Mutations in a nanobody modelled against the serine-protein kinase RsbW

Target, RsbW from Actinomycetota: MATGEVRLEVPAAPEFLRISRIMAAGVASRVGFTLDEVEDLRIAIDEVCFSLVGARGRTGTISLRYLLEDHQLSVEGTGRFSDGLGNEPVVSALSNQILAAVVDECELSAGAEGPQFRLVKRHRSA

Starting nanobody (VHH), numbered sequentially along the chain rather than by an antibody scheme: QVQLVESGGGSVQAGGSLRLSCAASGYTDSTDAFAWFRQAPGKGDERVAVIATLIGLTNYADSVKGRFTISQDNAKNTVYLQMNSLKPEDTALYYCASMTQEGPGPMKYNWGQGTQVTVSS

Predicted starting complex, target first:
């Protein structure tokens, strides 16, 4: 079983945020997630990144940490923005519905450095 | 606050079917999803099925995919788990949960008390 940490920092723009989904798929495969579990994680990553940066992106970066553990993957993200638009994540009712269905734990918050999230997806093989 | 009451558990032979019900009362309008969990003897909790209340998106554990179906009624006050092709390994206490993601902050769960399912070989 793989354990460890992978870090990724990207510009907070939609075209670069898709790299976070590609990384999530690669890391989740190392933990042994099924294809459906990987897709759930990619969907969750899209929702939480959107909550941090919105549809058009923001000036700055998102730093992500992928923590590989026995039978689970945790993803933490922090936005560091210079556009003056505040640190509160923007969460829609649709996003809440999706996140509740696809991941095991989710937290969104306004951090000191910027808006942030934490996800946990557990691998449920018998 | 949401109150959840499960019913429909019982004993059945392998290959059989059961339908569990979870009656929700209280503040269901703020609930984002309902889920069924199970706890087998000597094992930890497993989330076996989830349904998003407004959009109907479902998610299943691999161990039950194709055999179990989660659904909700039109009033969205009752959640069901249809369990087909039951195996002895499905023996567990089954309980439902409601899940709320209220803006910033952690996802919150409300738990039912559970209904026992026993599958004999």
């Amino acid at each position: 079983m793989a354990t460890g940490e992978v870090r990724l920092e990207v510009p907070a723009a939609p075209e670069f945020l898709r790299i976070s989904r590609i990384m999530a798929a690669g890391v989740a495969s190392r933990v042994g997630f099924t294809l459906d579990e990987v897709e759930d994680l990619r969907i969750a990553i899209d929702e939480v990144c959107f909550s941090l940066v919105g549809a058009r992106g923001r000036t700055g970066t998102i730093s992500l940490r992928y923590l590989l553990e026995d039978h689970q993957l945790s993803v933490e993200g922090t936005g560091r923005f210079s556009d003056g638009l505040g640190n509160e994540p923007v969460v829609s009712a649709l996003s809440n519905q999706i996140l509740a269905a696809v991941v095991d734990e989710c937290e969104l918050s306004a951090g000191a450095e910027g808006p942030q999230f934490r996800l946990v997806k557990r691998h449920r093989s018998a | 606050q949401v109150q959840l009451v499960e019913s429909g558990g019982g004993s059945v032979q392998a290959g059989g079917s059961l339908r569990l019900s979870c009656a929700a009362s209280g503040y269901t309008d703020s609930t984002d999803a309902f889920a069924w969990f199970r706890q087998a003897p000597g094992k930890g909790d497993e989330r076996v099925a989830v349904i998003a209340t407004l959009i109907g998106l479902t998610n299943y554990a691999d161990s039950v995919k194709g055999r179990f179906t989660i659904s909700q009624d039109n009033a969205k006050n009752t959640v069901y788990l249809q369990m087909n092709s039951l195996k002895p390994e499905d023996t567990a206490l089954y309980y439902c949960a409601s899940m709320t993601q209220e803006g910033p902050g952690p996802m919150k769960y409300n738990w039912g008390q559970g209904t026992q399912v026993t599958v004999s070989s």

The structures here, and every effect on binding, are computed estimates that may be plausible but were not measured.

1. V50L, in CDR2 of the nanobody, was predicted to diminish binding. The starting sequence, which served as the first template, had no reliable placement on the target, and adding a carbon to this hydrophobic side chain did not give it one. The template kept valine.

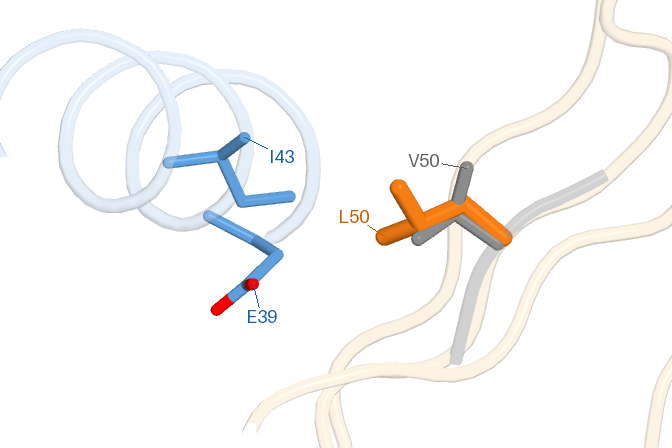
V50L near target E39 and I43, with the old binder superimposed on the new pose, the old side chain in gray, the new one in orange and target residues in blue. Here and below, any dashes link polar atoms that lie close in one sampled model; the discussion ignores those that don't recur across predictions.

2. With A52R, also in CDR2, the modelled interface deteriorated. A methyl group gave way to a long, positively charged side chain, which needs much more room and either water or a polar partner. Neither molecule docked convincingly, so no particular contact could be blamed, and alanine stayed.

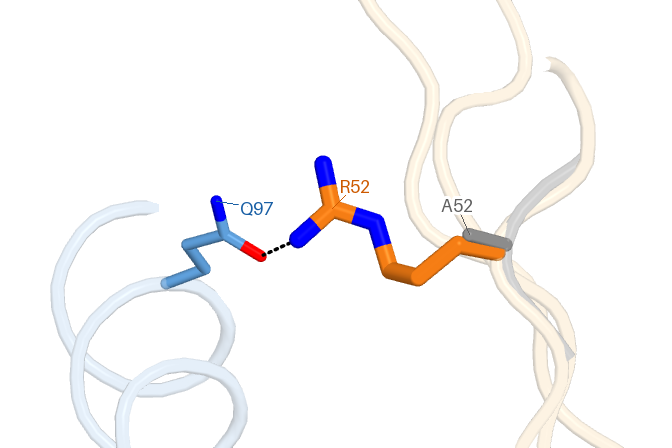
A52R near target Q97, with the old binder superimposed on the new pose.

3. V50M was predicted to diminish binding, and the pose remained uncertain. Methionine and leucine are both longer than valine and lack its branch at the β-carbon. Their shared result suggested that position 50 suited a compact side chain, although there were no dependable contacts to confirm this.

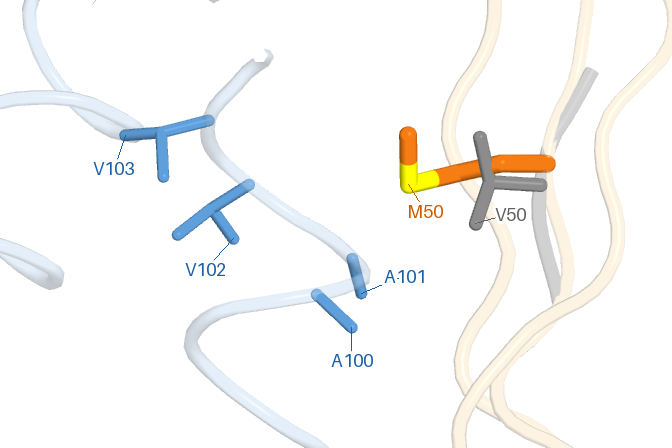
V50M with target A100, A101, V102 and V103.

4. The CDR3 mutation P106Q caused the modelled interface to deteriorate. Proline restricts the backbone, whereas glutamine is flexible and polar, so the loop may have lost a useful constraint. With both poses unresolved, that remained a conjecture. The mutation was discarded.

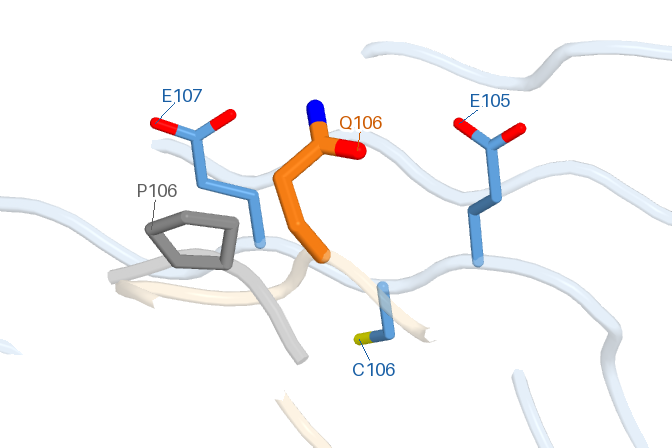
P106Q with target E105, C106 and E107.

5. P104G, in the same loop, left predicted binding about where it was. Glycine removed the proline ring and freed the backbone, but the nanobody still found no well-defined position on the target. Flexibility alone at this site appeared to offer nothing, and the template was unchanged.

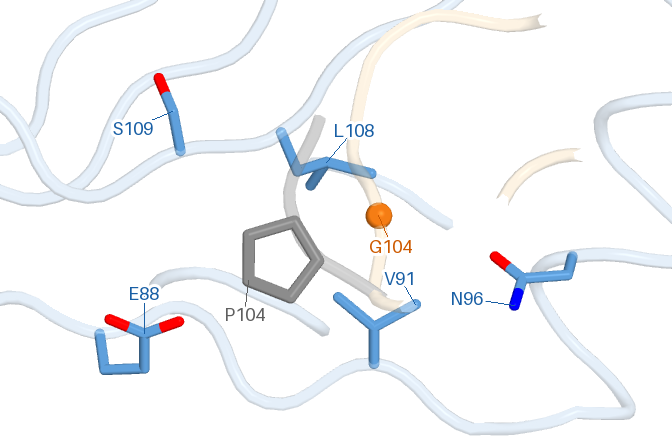
P104G with target E88, V91, N96, L108 and S109.

6. P104I was predicted to boost binding greatly. The nanobody now took up a well-defined pose, in which I104 rested against P89 in a loop of the target. A branched aliphatic side chain is a natural partner for the nonpolar ring of a proline. Since glycine had made no difference, the gain probably came from what isoleucine supplied more than from the removal of the nanobody's proline. This candidate became the template.

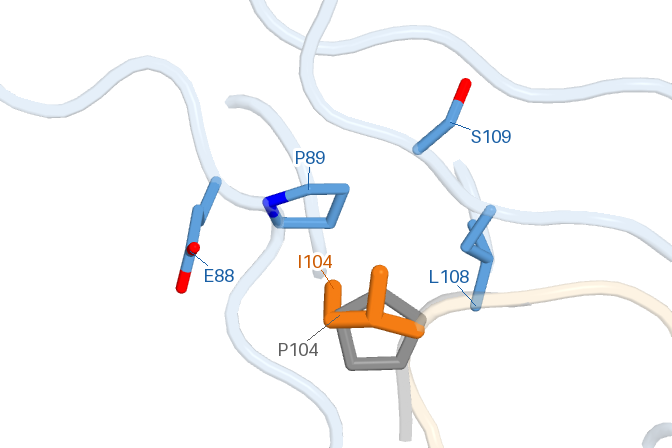
P104I with target E88, P89, L108 and S109.

7. After T31I, in CDR1, the modelled interface was essentially unchanged. Threonine and isoleucine each only grazed target Q97, leaving the added hydrophobic surface little to do. Elsewhere, nanobody M99 came to lie against target A100, while nanobody R47 approached the like-charged target R124 and the backbone of nanobody D45 lost its hydrogen bond to that arginine. These shifts brought no net benefit, and T31 was retained.

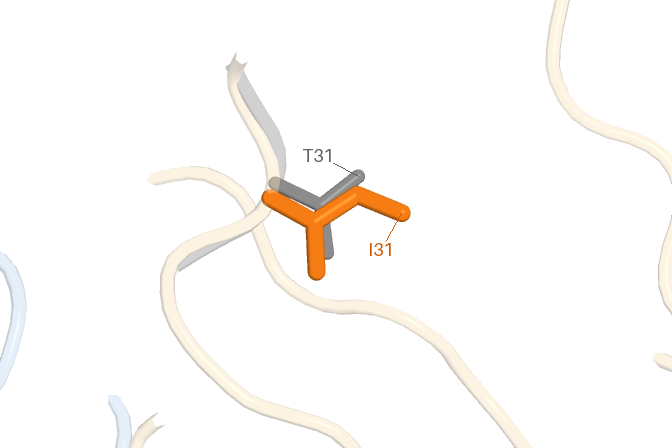
T31I, with no target residue close enough to be drawn.

8. With E102G, in CDR3, the modelled interface improved markedly. The glutamate had made no persistent contact with the target, and the glycine merely brushed target N96. The more telling change was next door: the backbone hydrogen bond to N96 passed from nanobody Q101 to nanobody G103. Glycine permits backbone angles that other residues resist, and may have let the loop settle more closely against this helical residue. Shedding an unpaired negative charge could also have helped. E102G joined P104I in the template.

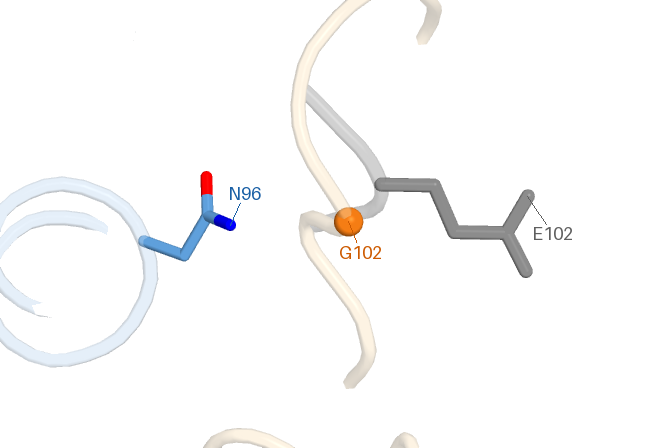
E102G with target N96.

9. N59R, in CDR2, was predicted to boost binding. Asparagine had formed a hydrogen bond with D40, on a target helix; arginine lay against the same aspartate and formed a salt bridge with it. In the framework, nanobody R47 lost a hydrogen bond to the backbone of target V103, and nanobody D62 lost both its hydrogen bond and its packing with target T34. Pairing opposite charges apparently outweighed those losses, and the mutation was carried forward.

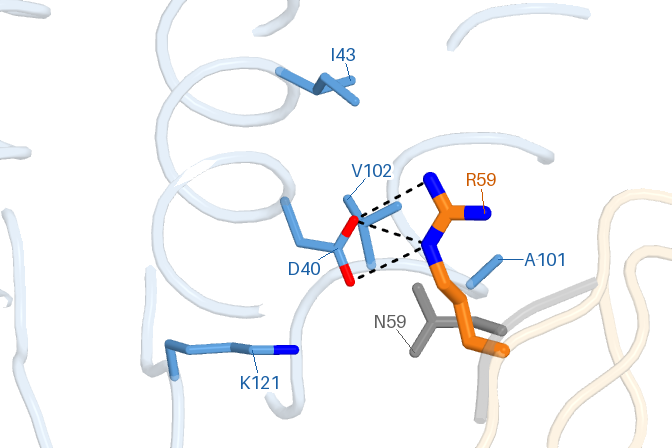
N59R with target D40, I43, A101, V102 and K121.

10. T31I, repeated on the template that now carried P104I/E102G/N59R, had no appreciable effect on predicted binding. Either side chain made only glancing contact with target Q97, and no contacts shifted elsewhere. The same result in two backgrounds suggested that position 31 lay at the margin of the interface. Threonine stayed.

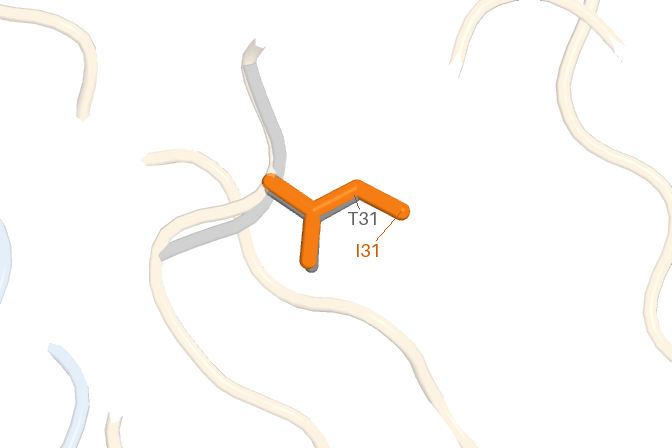
T31I on the later template, with no target residue near enough to be shown.

11. The modelled interface held steady under K108T, in CDR3. Neither the long, positively charged lysine nor the short, neutral threonine engaged the target consistently, which would explain why so large a chemical change mattered so little. The mutation was not adopted.

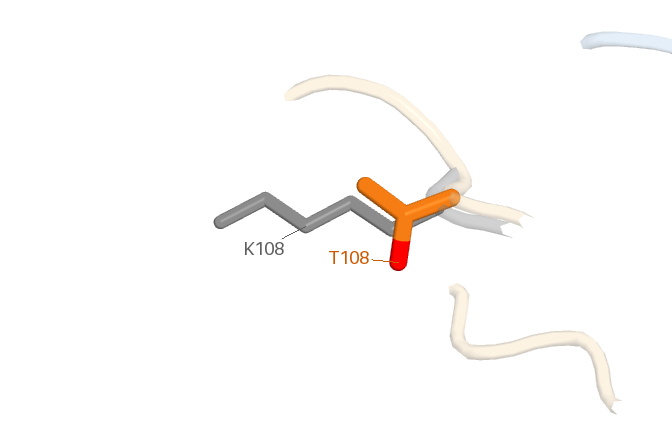
K108T, with no target residue within drawing range.

12. D32I, in CDR1, was predicted to diminish binding. Aspartate had rested against target N96 and hydrogen-bonded to target Q97 through both its backbone and its side chain. Isoleucine kept the backbone bond and the N96 contact and also reached target A100, but it could not make the side-chain bond. Nanobody A33 lost its own contact with A100, and nanobody Q101 parted from target C106. Nanobody R47 gained hydrogen bonds to the backbone of target A100 and V103 and a salt bridge with target D104, and it moved away from the like-charged target K121. Those gains evidently did not compensate, and D32 was kept.

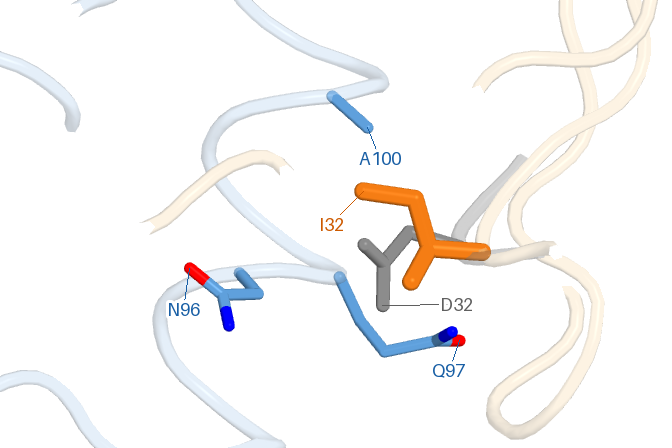
D32I with target N96, Q97 and A100.

13. With the more conservative D32N, the modelled interface also deteriorated. Asparagine preserved the N96 contact and the backbone bond to target Q97, yet it too lacked the side-chain bond. Nanobody A33 again left target A100, and nanobody Q101 lost its packing with target N96 and C106, while nanobody R47 bonded to the backbone of target A100 and V103. Both replacements thus pointed to the carboxylate, a strong hydrogen-bond acceptor, as the feature that held Q97 and perhaps positioned the neighbouring loops. Similar size and polarity were not enough, and the template retained aspartate.

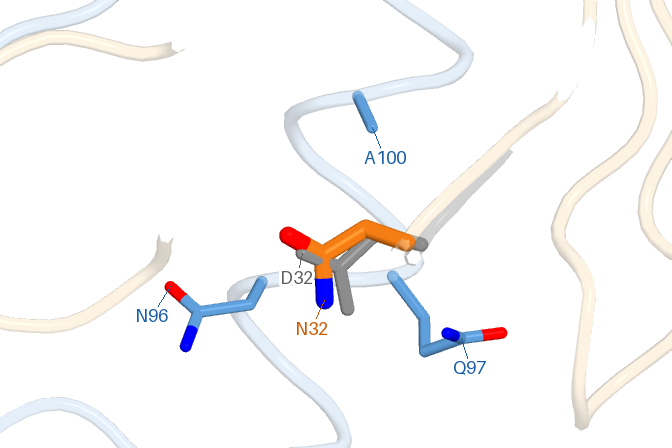
D32N with target N96, Q97 and A100.

14. M99L, in CDR3, was neutral for predicted binding. Leucine covered target A100 as methionine had, consistent with a small nonpolar patch that accepted either hydrophobic shape. Nanobody D62 came near the like-charged target E37, without an evident penalty. Methionine remained in the template.

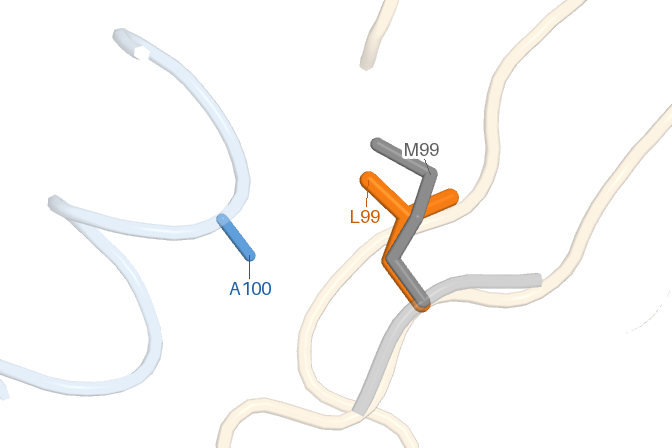
M99L with target A100.

15. I104L neither improved nor degraded the modelled interface to any clear extent. Leucine maintained the contact with target P89 and extended it to target E88 and L108, but touching more residues brought no advantage. Set beside the results for proline and glycine, this suggested that the site needed a sizeable aliphatic side chain and was indifferent to where it branched. I104 was kept.

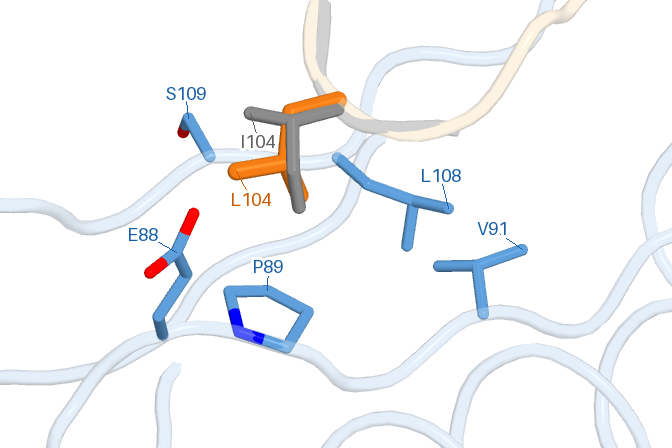
I104L with target E88, P89, V91, L108 and S109.

16. G105N, in CDR3, was predicted to diminish binding sharply. Glycine had formed a backbone-to-backbone hydrogen bond with L108, in a strand of the target. Asparagine lost that bond and only skimmed target C106, E107 and L108. The disruption spread along the loop: nanobody I104 left target P89, and the backbone bond to target N96 reverted from nanobody G103 to Q101. The features that had accompanied the two large gains were thus undone together, and the candidate was set aside.

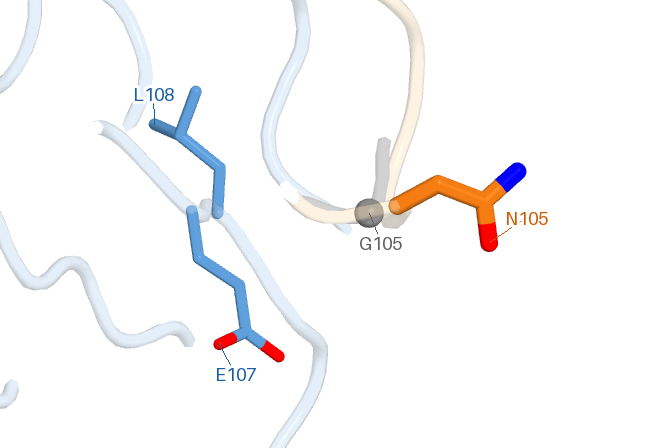
G105N with target E107 and L108.

17. With G105P, the modelled interface deteriorated severely. Proline, which has no amide hydrogen to donate and little backbone freedom, made no lasting contact with the target. The bond to target L108 disappeared, as did the G103 bond to target N96 and the I104 contact with target P89. Two very different side chains had caused similar damage, implying that position 105 needed the small size or conformational range of glycine, which the template kept.

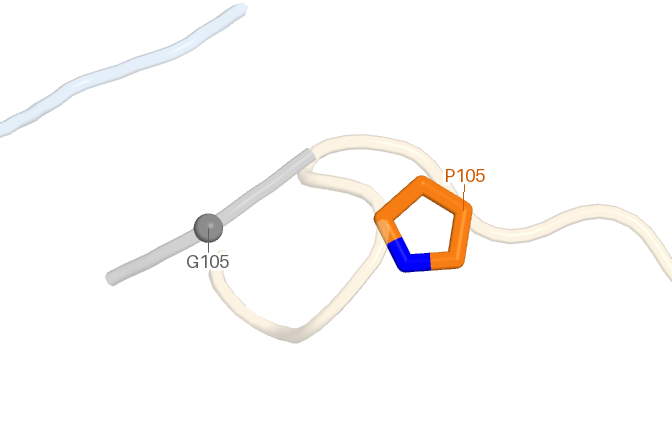
G105P, with the old binder superimposed on the new pose and no target residue close enough to be drawn.

18. Q101N, which shortened a CDR3 side chain by one methylene group, was predicted to diminish binding. Glutamine had lain against both target N96 and target C106. Asparagine stayed against N96 and added hydrogen bonds to it, through its own backbone and to the target's backbone, but no longer reached C106. Nanobody G103 meanwhile lost its bond to N96. The shorter residue seemed to draw the loop into a less favorable arrangement despite its new bonds, and Q101 was retained.

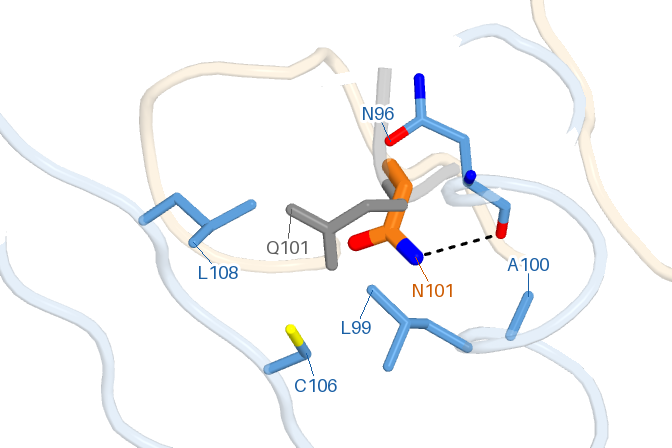
Q101N with target N96, L99, A100, C106 and L108.

The best design overall carried N59R/E102G/P104I. It had a confidently modelled interface and was predicted to bind far better than the starting nanobody.

Final sequence: QVQLVESGGGSVQAGGSLRLSCAASGYTDSTDAFAWFRQAPGKGDERVAVIATLIGLTRYADSVKGRFTISQDNAKNTVYLQMNSLKPEDTALYYCASMTQGGIGPMKYNWGQGTQVTVSS

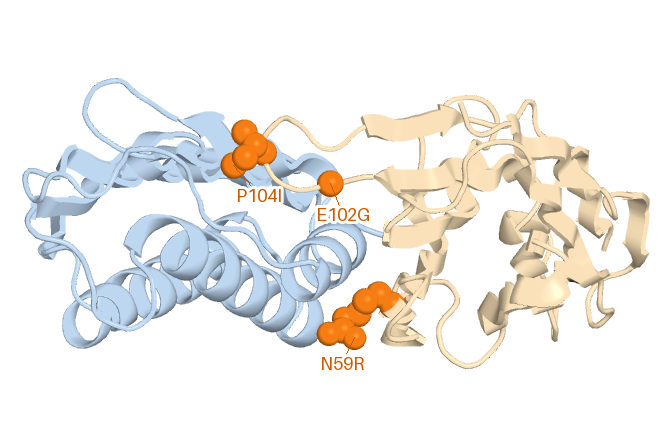
The whole final complex, with the target in pale blue, the nanobody in pale orange and the side chains that differ from the start as orange spheres.

The predictions favored a CDR3 able to lie along the target strand containing C106 and L108. In the final model, nanobody G105 and M107 paired backbone to backbone with target L108 and C106, respectively, and nanobody P106 rested on target E107. This arrangement did best with glycine at nanobody positions 102 and 105, isoleucine or leucine at 104 to cover target P89, and glutamine at 101 to span target N96 and C106. The backbone bond from nanobody G103 to target N96 appeared with one large gain and was lost in several weaker candidates.

On the helix bearing target N96, Q97, A100 and A101, the predictions favored aspartate at nanobody position 32 to bond with Q97, and either methionine or leucine at 99 to cover A100. CDR2 also gathered here, with backbone bonds from nanobody residues 53 to 55 to target Q97, although those positions were never varied. Nanobody A52 and V50 lay against target Q97 and A101, respectively, which in hindsight may explain why larger residues fared poorly there. At the acidic target D40, arginine was preferred to asparagine at nanobody position 59.

The changes to avoid, by these predictions, were adding a side chain at nanobody position 105, removing the carboxylate at 32 and shortening Q101. Enlarging V50 or A52 and replacing P106 with glutamine were also disfavored, though these were tried only before the pose was well defined. The mutations at nanobody positions 31 and 108, which scarcely met the target, offered no predicted gain.